# Editing a nanobody against a Marinilabiliaceae transporter

The target is a transporter from Marinilabiliaceae, possibly a single domain of it: MQQRMVLLMGMFFWMVTAQAQQLDAEVMLQEVNKARGQKCKCGHERQSAAPALVWDEKLERAAQRHADDMARKNFFSHTGSDKSTVSSRVDKEKFVWMLVGENLADGYKNEADVVAGWITSPGHCKNIMNPEFTHMGVAVSKDGRYWVQVFATPME

The starting nanobody, numbered sequentially like the target: EVQLVESGGGLVQPGGSLRLSCVGSGRSLNGYAVGWYRQAPGQEPEFLARITYDGSTDYADSVKGRFTISRDLAKSTVYLQMDYLKPEDTAVYYCNAEIRGGHYKAWGQGTQVTVSS

Co-folded model of the target and the binder:
Amino acid sequence: MQQRMVLLMGMFFWMVTAQAQQLDAEVMLQEVNKARGQKCKCGHERQSAAPALVWDEKLERAAQRHADDMARKNFFSHTGSDKSTVSSRVDKEKFVWMLVGENLADGYKNEADVVAGWITSPGHCKNIMNPEFTHMGVAVSKDGRYWVQVFATPME
Amino acid sequence: EVQLVESGGGLVQPGGSLRLSCVGSGRSLNGYAVGWYRQAPGQEPEFLARITYDGSTDYADSVKGRFTISRDLAKSTVYLQMDYLKPEDTAVYYCNAEIRGGHYKAWGQGTQVTVSS
């Protein structure tokens, strides 16, 4: 640890640096909707363009809790440390859904890079291109390492 | 894929009771979490009750003590017993089913419950 005065500035700088890795929701939504707006291949399977998603803060909170869980407990899985699933995490935010999906990523630096990474993975690509999803929320863990993308379609 | 049909709705006076049924077709409901929801016109859907894969139950505060969820796996049926009904319970009632680890809820078409004098 640095000296007392430098330690105080260093501690505040580290806290600000951790905050500076928080996700830009407008950029994330733009990158995902850009990918959805064009036909593509997910692996070998053709995908039609899909309608734009809207951002949802309940889905974002579900994503944030899981991203931070993975960072705190040092694991990478759709199953939370409390045995939660994407569906139970969305339920906890009181989002009443008929369809839900989740993409995870580890170690990407920014929104464009993580979306490009998901598109190159056939399963993740199919989630992004699924025309039945209408809402999305995304979070990155406080340490900037784990990305969680949650999709859903609300019950009408 | 399970398909669901709700039944048991109708017109009832305040203070009355109804028992709704949610019947799964083509498959046993073993391995499914089944929930009941309602929606009144112009309002967001509201969670009411759920019975999970292991038979555990969960209730919204608005209905706790008045509503009871139960299941009969042999009949592929989940019930919602509704007691002490109030006019504000008037809504379309939906059941749903979600397989453990699944990403999709199967929803029924709904059954109307009207609580009025």

Every structure and every effect of an edit described here is a computed prediction, not a measurement.

## Step 1: Arg50→Trp and Tyr104→Ile

Q: Could Arg50→Trp in the binder's CDR2, together with Tyr104→Ile in CDR3, boost binding?

A: No, predicted binding falls. Neither the starting design nor the variant docks convincingly, so no contacts explain the result. The starting design remains the current lead.

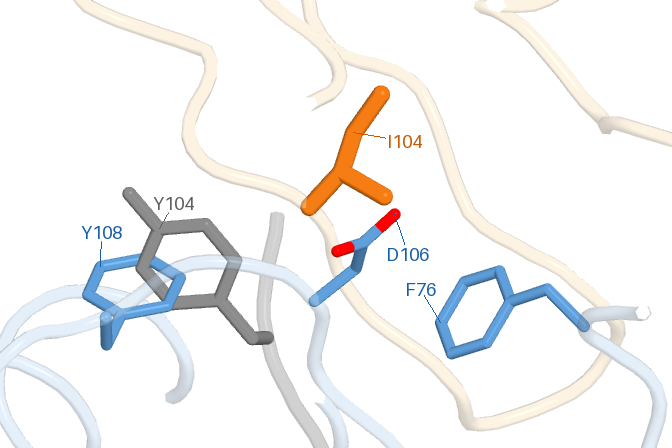
Tyr104→Ile overlaid near target Phe76, Asp106 and Tyr108, with the old side chain gray, the new one orange and target residues blue. Only one of the repeated predictions is pictured each time, with dashes for its possible hydrogen bonds; the text counts only contacts that most of the models share.

## Step 2: Lys105→Trp

Q: Is binding stronger or weaker with Lys105→Trp in CDR3?

A: Weaker, by prediction. A positive charge gives way to a bulky aromatic ring, but with both poses uncertain, the cause is unknown. The edit is dropped.

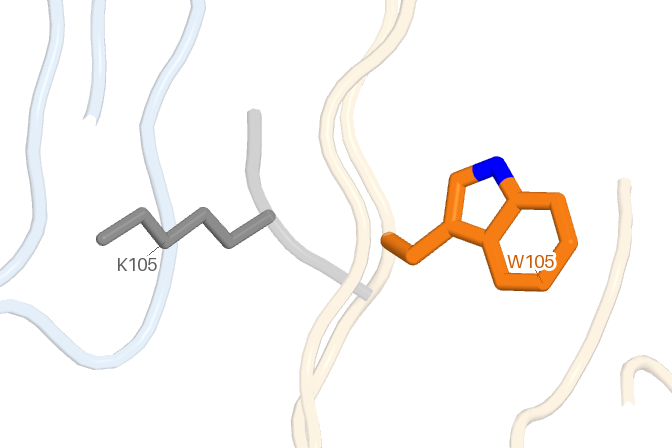
Lys105→Trp overlaid, with no target residue close enough to draw.

## Step 3: Tyr104→Gly

Q: Does Tyr104→Gly make a better binder than the current lead?

A: No, it is predicted to be a poorer one. Glycine removes the side chain and loosens the backbone, though there is still no reliable pose to interpret. Tyrosine stays.

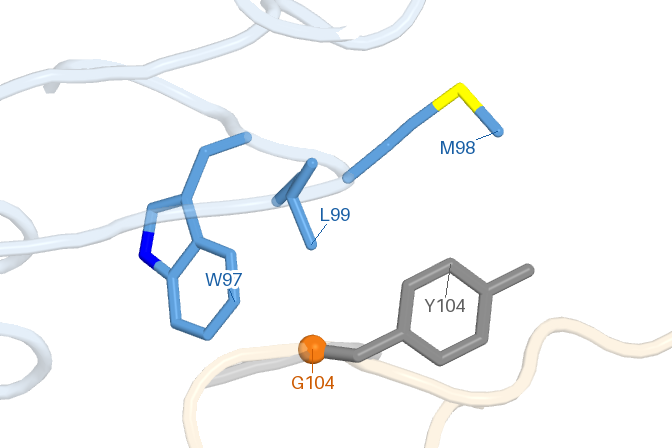
Tyr104→Gly beside target Trp97, Met98 and Leu99.

## Step 4: Arg50→Lys and Glu98→Gln

Q: What consequence does pairing Arg50→Lys with Glu98→Gln have for binding?

A: Predicted binding becomes much stronger, and this variant is now the current lead. A credible pose appears, in which Gln98 of CDR3 hydrogen-bonds to target Ser87 and rests against target Trp97. Binder Lys50 makes no consistent contact. A neutral amide may suit a surface bearing target Asp91 better than an acid does, but the edits arrive together, so neither can take the credit alone.

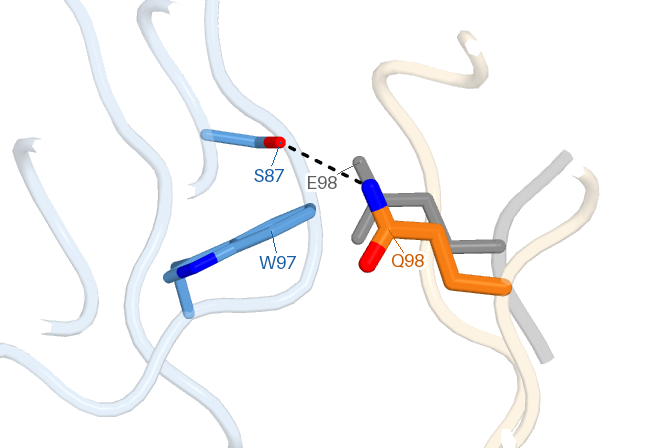
Glu98→Gln beside target Ser87 and Trp97.

## Step 5: Gln98→Val

Q: Does the Gln98→Val variant show enhanced affinity over the current lead?

A: No, computed affinity is diminished. Valine still lies against target Trp97, but its short, nonpolar side chain cannot hydrogen-bond to target Ser87. That bond probably contributes, and glutamine is kept.

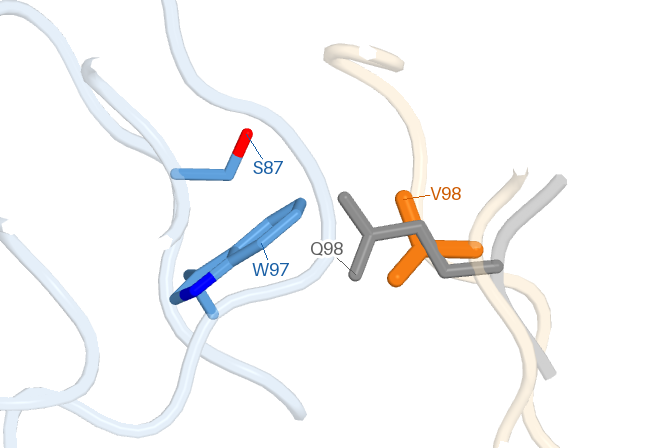
Gln98→Val beside target Ser87 and Trp97.

## Step 6: His103→Ile

Q: Does His103→Ile in CDR3 help, hurt or make no difference?

A: It is about neutral in the prediction. Both residues pack against target Val100 and form a backbone-to-backbone hydrogen bond with it, which needs no particular side chain. Histidine's contact with target Val86 disappears at little apparent cost. The current lead keeps histidine.

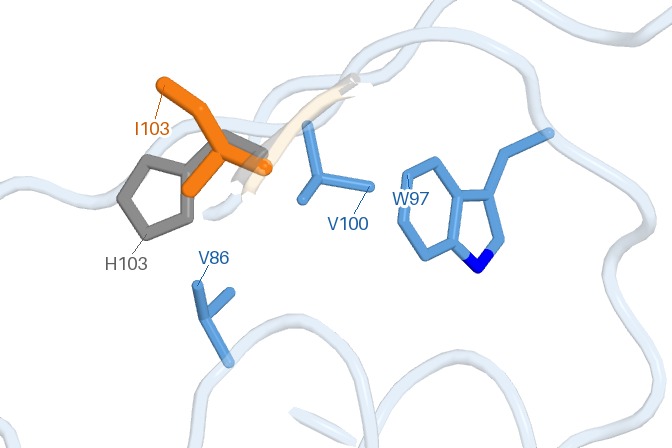
His103→Ile beside target Val86, Trp97 and Val100.

## Step 7: Lys105→Leu

Q: Could Lys105→Leu boost binding?

A: No, it is expected to reduce binding sharply. In the current lead, Lys105 forms a salt bridge with target Asp91, lies against target Trp97 and makes a backbone hydrogen bond with target Met98. With leucine, the binder no longer docks reliably. Leucine supplies hydrocarbon but no charge, suggesting that the salt bridge helps anchor the pose. The edit is dropped.

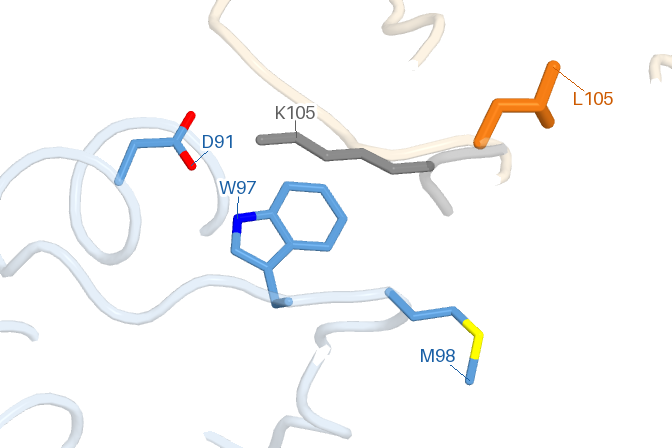
Lys105→Leu overlaid near target Asp91, Trp97 and Met98.

## Step 8: Tyr104→Thr

Q: Is binding stronger or weaker with Tyr104→Thr?

A: Much weaker, by prediction. Tyrosine rests on target Met98, whereas the threonine variant has no dependable pose. The small, branched side chain may lack the reach to cover this target strand. Tyrosine stays.

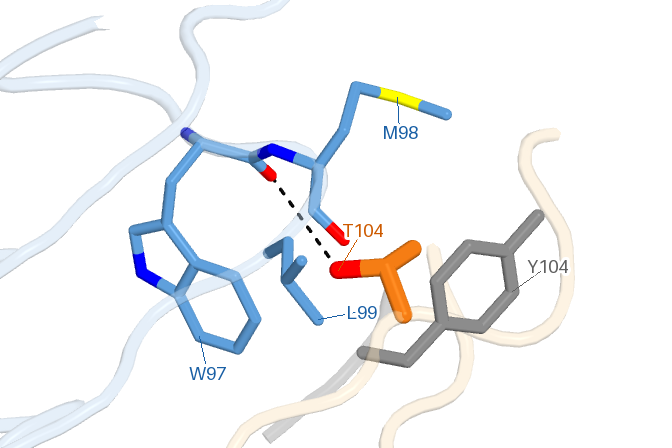
Tyr104→Thr beside target Trp97, Met98 and Leu99.

## Step 9: Tyr104→Arg

Q: Does Tyr104→Arg make a better binder than the current lead?

A: Yes, it is predicted to be better, and it becomes the current lead. In place of tyrosine's contact with target Met98, arginine packs against target Leu99 and forms a salt bridge with target Glu132. Its long stem and charged tip appear to suit a nonpolar strand with an acid nearby. The gain comes even though binder His103 loses touch with target Val86.

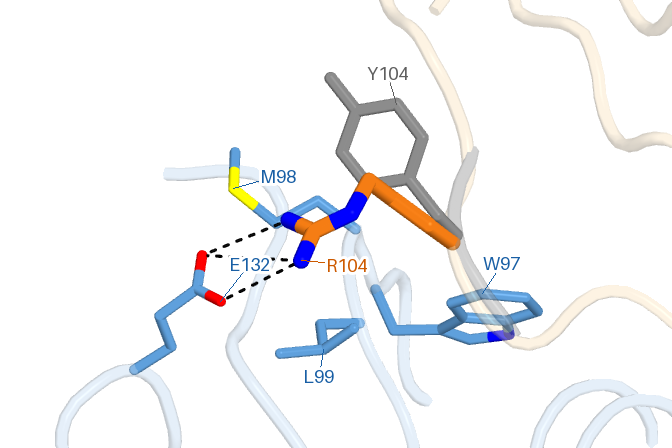
Tyr104→Arg beside target Trp97, Met98, Leu99 and Glu132.

## Step 10: Gly102→Pro

Q: What consequence does Gly102→Pro in CDR3 have for binding?

A: Predicted binding becomes much weaker. Glycine only grazes target Ser87, and proline makes no lasting contact. The pose moves, however, and binder Gln98 loses its hydrogen bond to target Ser87. Proline's rigid ring probably prevents a loop shape that glycine allows. The edit is dropped.

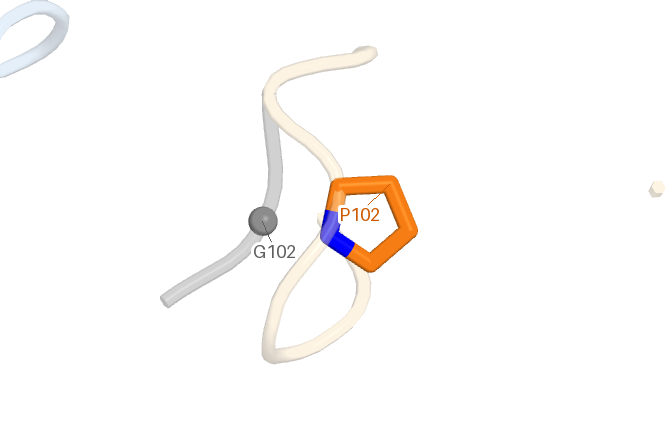
Gly102→Pro, with no target residue close enough to draw.

## Step 11: Lys105→Gly

Q: Does the Lys105→Gly variant show enhanced affinity over the current lead?

A: No, computed affinity is greatly diminished. The backbone bond to target Met98 survives, but the salt bridge to target Asp91 and the packing against target Trp97 vanish. Binder framework residues Tyr37 and Phe47 now meet target Asp91, the tyrosine through a hydrogen bond, yet they apparently cannot replace a charged partner. Lysine stays.

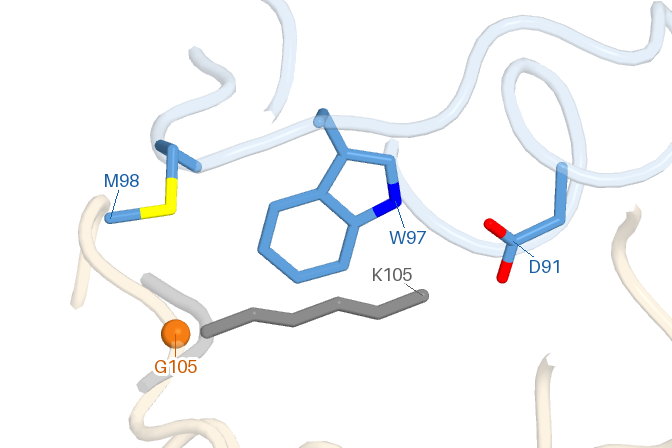
Lys105→Gly beside target Asp91, Trp97 and Met98.

## Step 12: Gln98→Arg

Q: Does Gln98→Arg help, hurt or make no difference?

A: It hurts badly in the prediction. Like valine, arginine keeps the contact with target Trp97 and loses the hydrogen bond to target Ser87. Arginine can donate hydrogen bonds, so its length or charge may be a poor fit here. Glutamine stays.

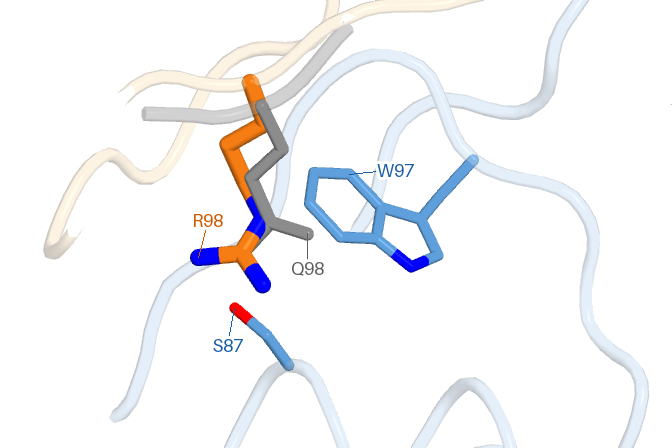
Gln98→Arg beside target Ser87 and Trp97.

## Step 13: Arg104→Asp and Lys105→Thr

Q: Could Arg104→Asp together with Lys105→Thr boost binding?

A: No, predicted binding falls steeply. The salt bridges to target Glu132 and Asp91 both go. Binder Asp104 holds no stable contact, and Thr105 retains only the packing against target Trp97. As the pose changes, binder His103 leaves target Val100 and binder Trp107 leaves target Val96, while binder Tyr37 and Phe47 again meet target Asp91. Losing both positive charges is a plausible cause, though the edits' shares cannot be separated. Neither is kept.

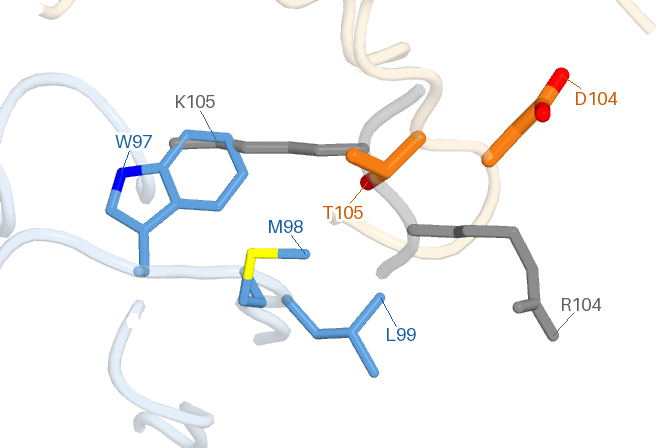
Arg104→Asp and Lys105→Thr overlaid near target Trp97, Met98 and Leu99.

## Step 14: His103→Ile

Q: With Arg104 now in the binder, is binding stronger or weaker with His103→Ile?

A: Neither; the predictions are about equal. Isoleucine preserves the packing and backbone bond with target Val100 and also reaches target Leu99, without evident benefit. The backbone seems to matter more than the choice between these side chains. Histidine remains.

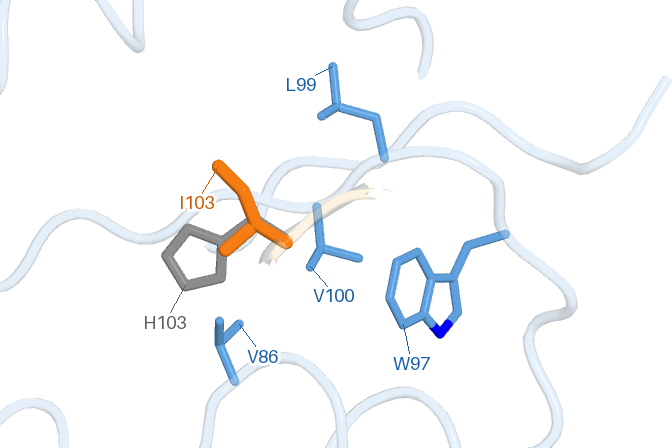
His103→Ile beside target Val86, Trp97, Leu99 and Val100.

## Step 15: Gly102→Asp

Q: Does Gly102→Asp make a better binder than the current lead?

A: No, it is predicted to be poorer. A faint contact with target Ser87 becomes a faint one with target Trp97, and binder His103 regains target Val86. These changes do not explain the decline; lost flexibility or the added negative charge might. Glycine stays.

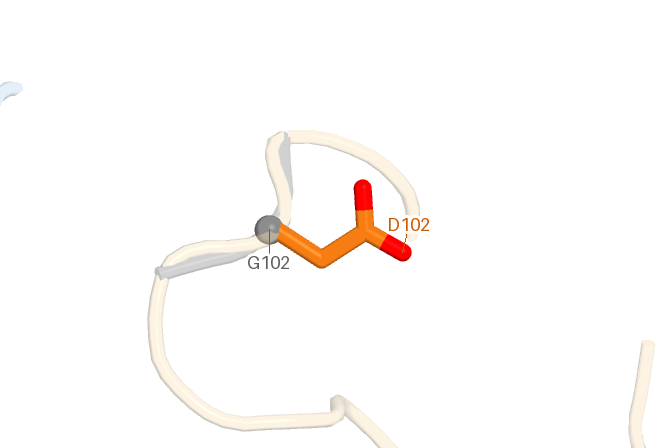
Gly102→Asp, with no target residue close enough to draw.

## Step 16: Lys105→Arg

Q: What consequence does Lys105→Arg have for binding?

A: Predicted binding becomes stronger, making this the current lead. Arginine keeps lysine's salt bridge to target Asp91, packing against target Trp97 and backbone bond with target Met98. Since the partners are unchanged, they alone do not explain the gain. The flat guanidinium group may pair better with the carboxylate or lie better against the aromatic ring.

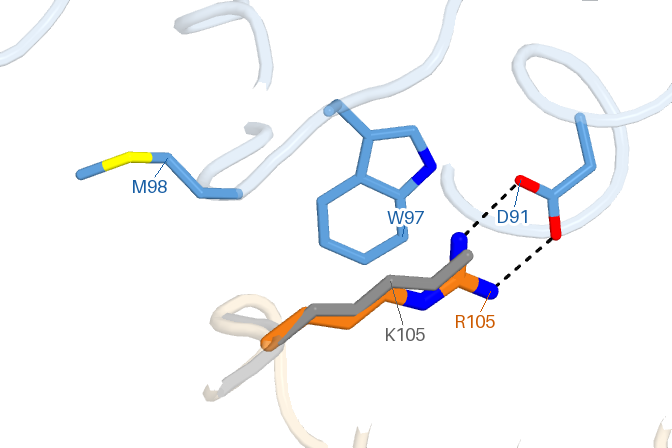
Lys105→Arg beside target Asp91, Trp97 and Met98.

## Step 17: Gly102→Asp

Q: With Arg105 now in the binder, does Gly102→Asp give enhanced affinity?

A: No, computed affinity is diminished. Aspartate brushes target Ser87 just as glycine does, so the contacts offer no explanation. Together with the proline result, this suggests that the loop benefits from glycine's small size or freedom. The edit is dropped.

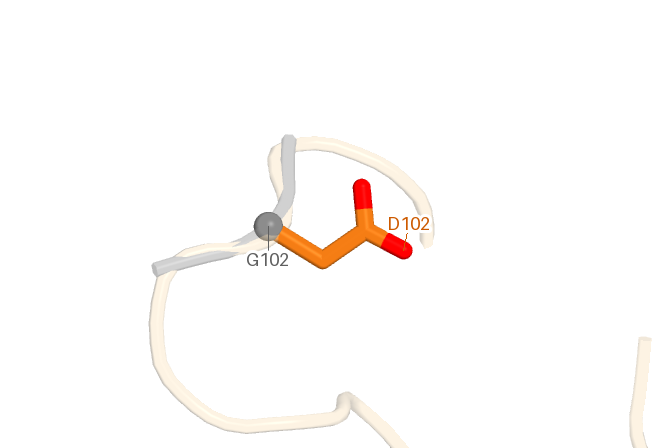
Gly102→Asp, with no target residue near enough to show.

## Step 18: His103→Asn and Arg104→Asn

Q: Does combining His103→Asn with Arg104→Asn help, hurt or make no difference?

A: It hurts greatly in the prediction. The hold on target Val100 and the salt bridge to target Glu132 are lost. Both asparagines merely skim target Leu99, with binder Asn103 also grazing target Asn127. The binder moves, breaking the salt bridge between its framework Glu44 and target Lys58. Short, polar side chains probably cover this nonpolar strand poorly, but neither edit can be blamed individually. Both are dropped.

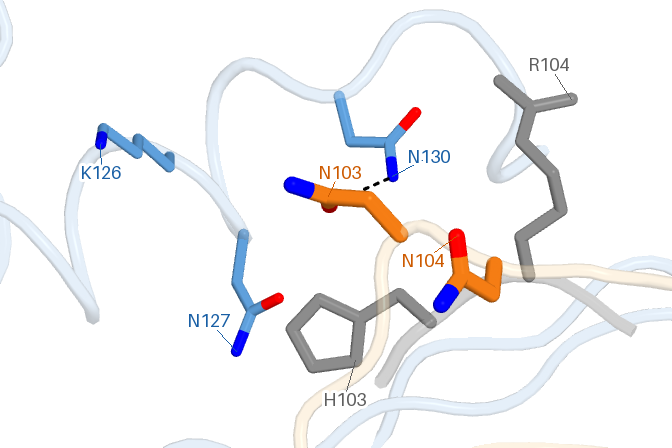
His103→Asn and Arg104→Asn overlaid near target Lys126, Asn127 and Asn130.

## The final design

The best design carries Arg50→Lys, Glu98→Gln, Tyr104→Arg and Lys105→Arg. It has a confidently modelled interface and is predicted to bind far better than the start.

Its sequence: EVQLVESGGGLVQPGGSLRLSCVGSGRSLNGYAVGWYRQAPGQEPEFLAKITYDGSTDYADSVKGRFTISRDLAKSTVYLQMDYLKPEDTAVYYCNAQIRGGHRRAWGQGTQVTVSS

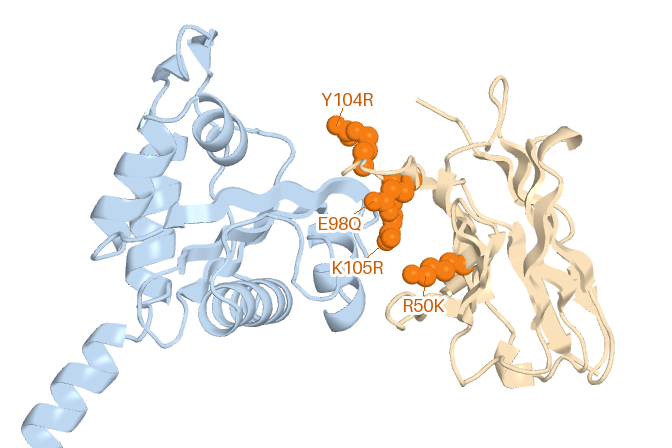
The whole final complex, with the target pale blue, the binder pale orange and side chains that differ from the start as orange spheres.

## What this target wants

The predictions favor a CDR3 that runs along the target's Met98 to Val100 strand, held by backbone hydrogen bonds from binder positions 103 and 105. They favor long, positive side chains reaching the nearby acids: binder Arg104 for target Glu132, and binder Arg105, ahead of lysine, for target Asp91. Binder position 98 does best with glutamine, which bonds to target Ser87 while resting on target Trp97. Position 103 accepts histidine or isoleucine, and position 102 prefers glycine.

The binder's framework completes the modelled interface, although these positions go untested. Its Tyr37, Pro45, Tyr94 and Trp107 cover a nonpolar patch of target Val96, Met98 and Met155. Binder Trp107 also hydrogen-bonds to the backbone of target Trp97, and binder Glu44 pairs with target Lys58.

On the binder, the predictions argue against uncharged residues at 105, short side chains at 104, valine or arginine at 98, and proline or aspartate at 102.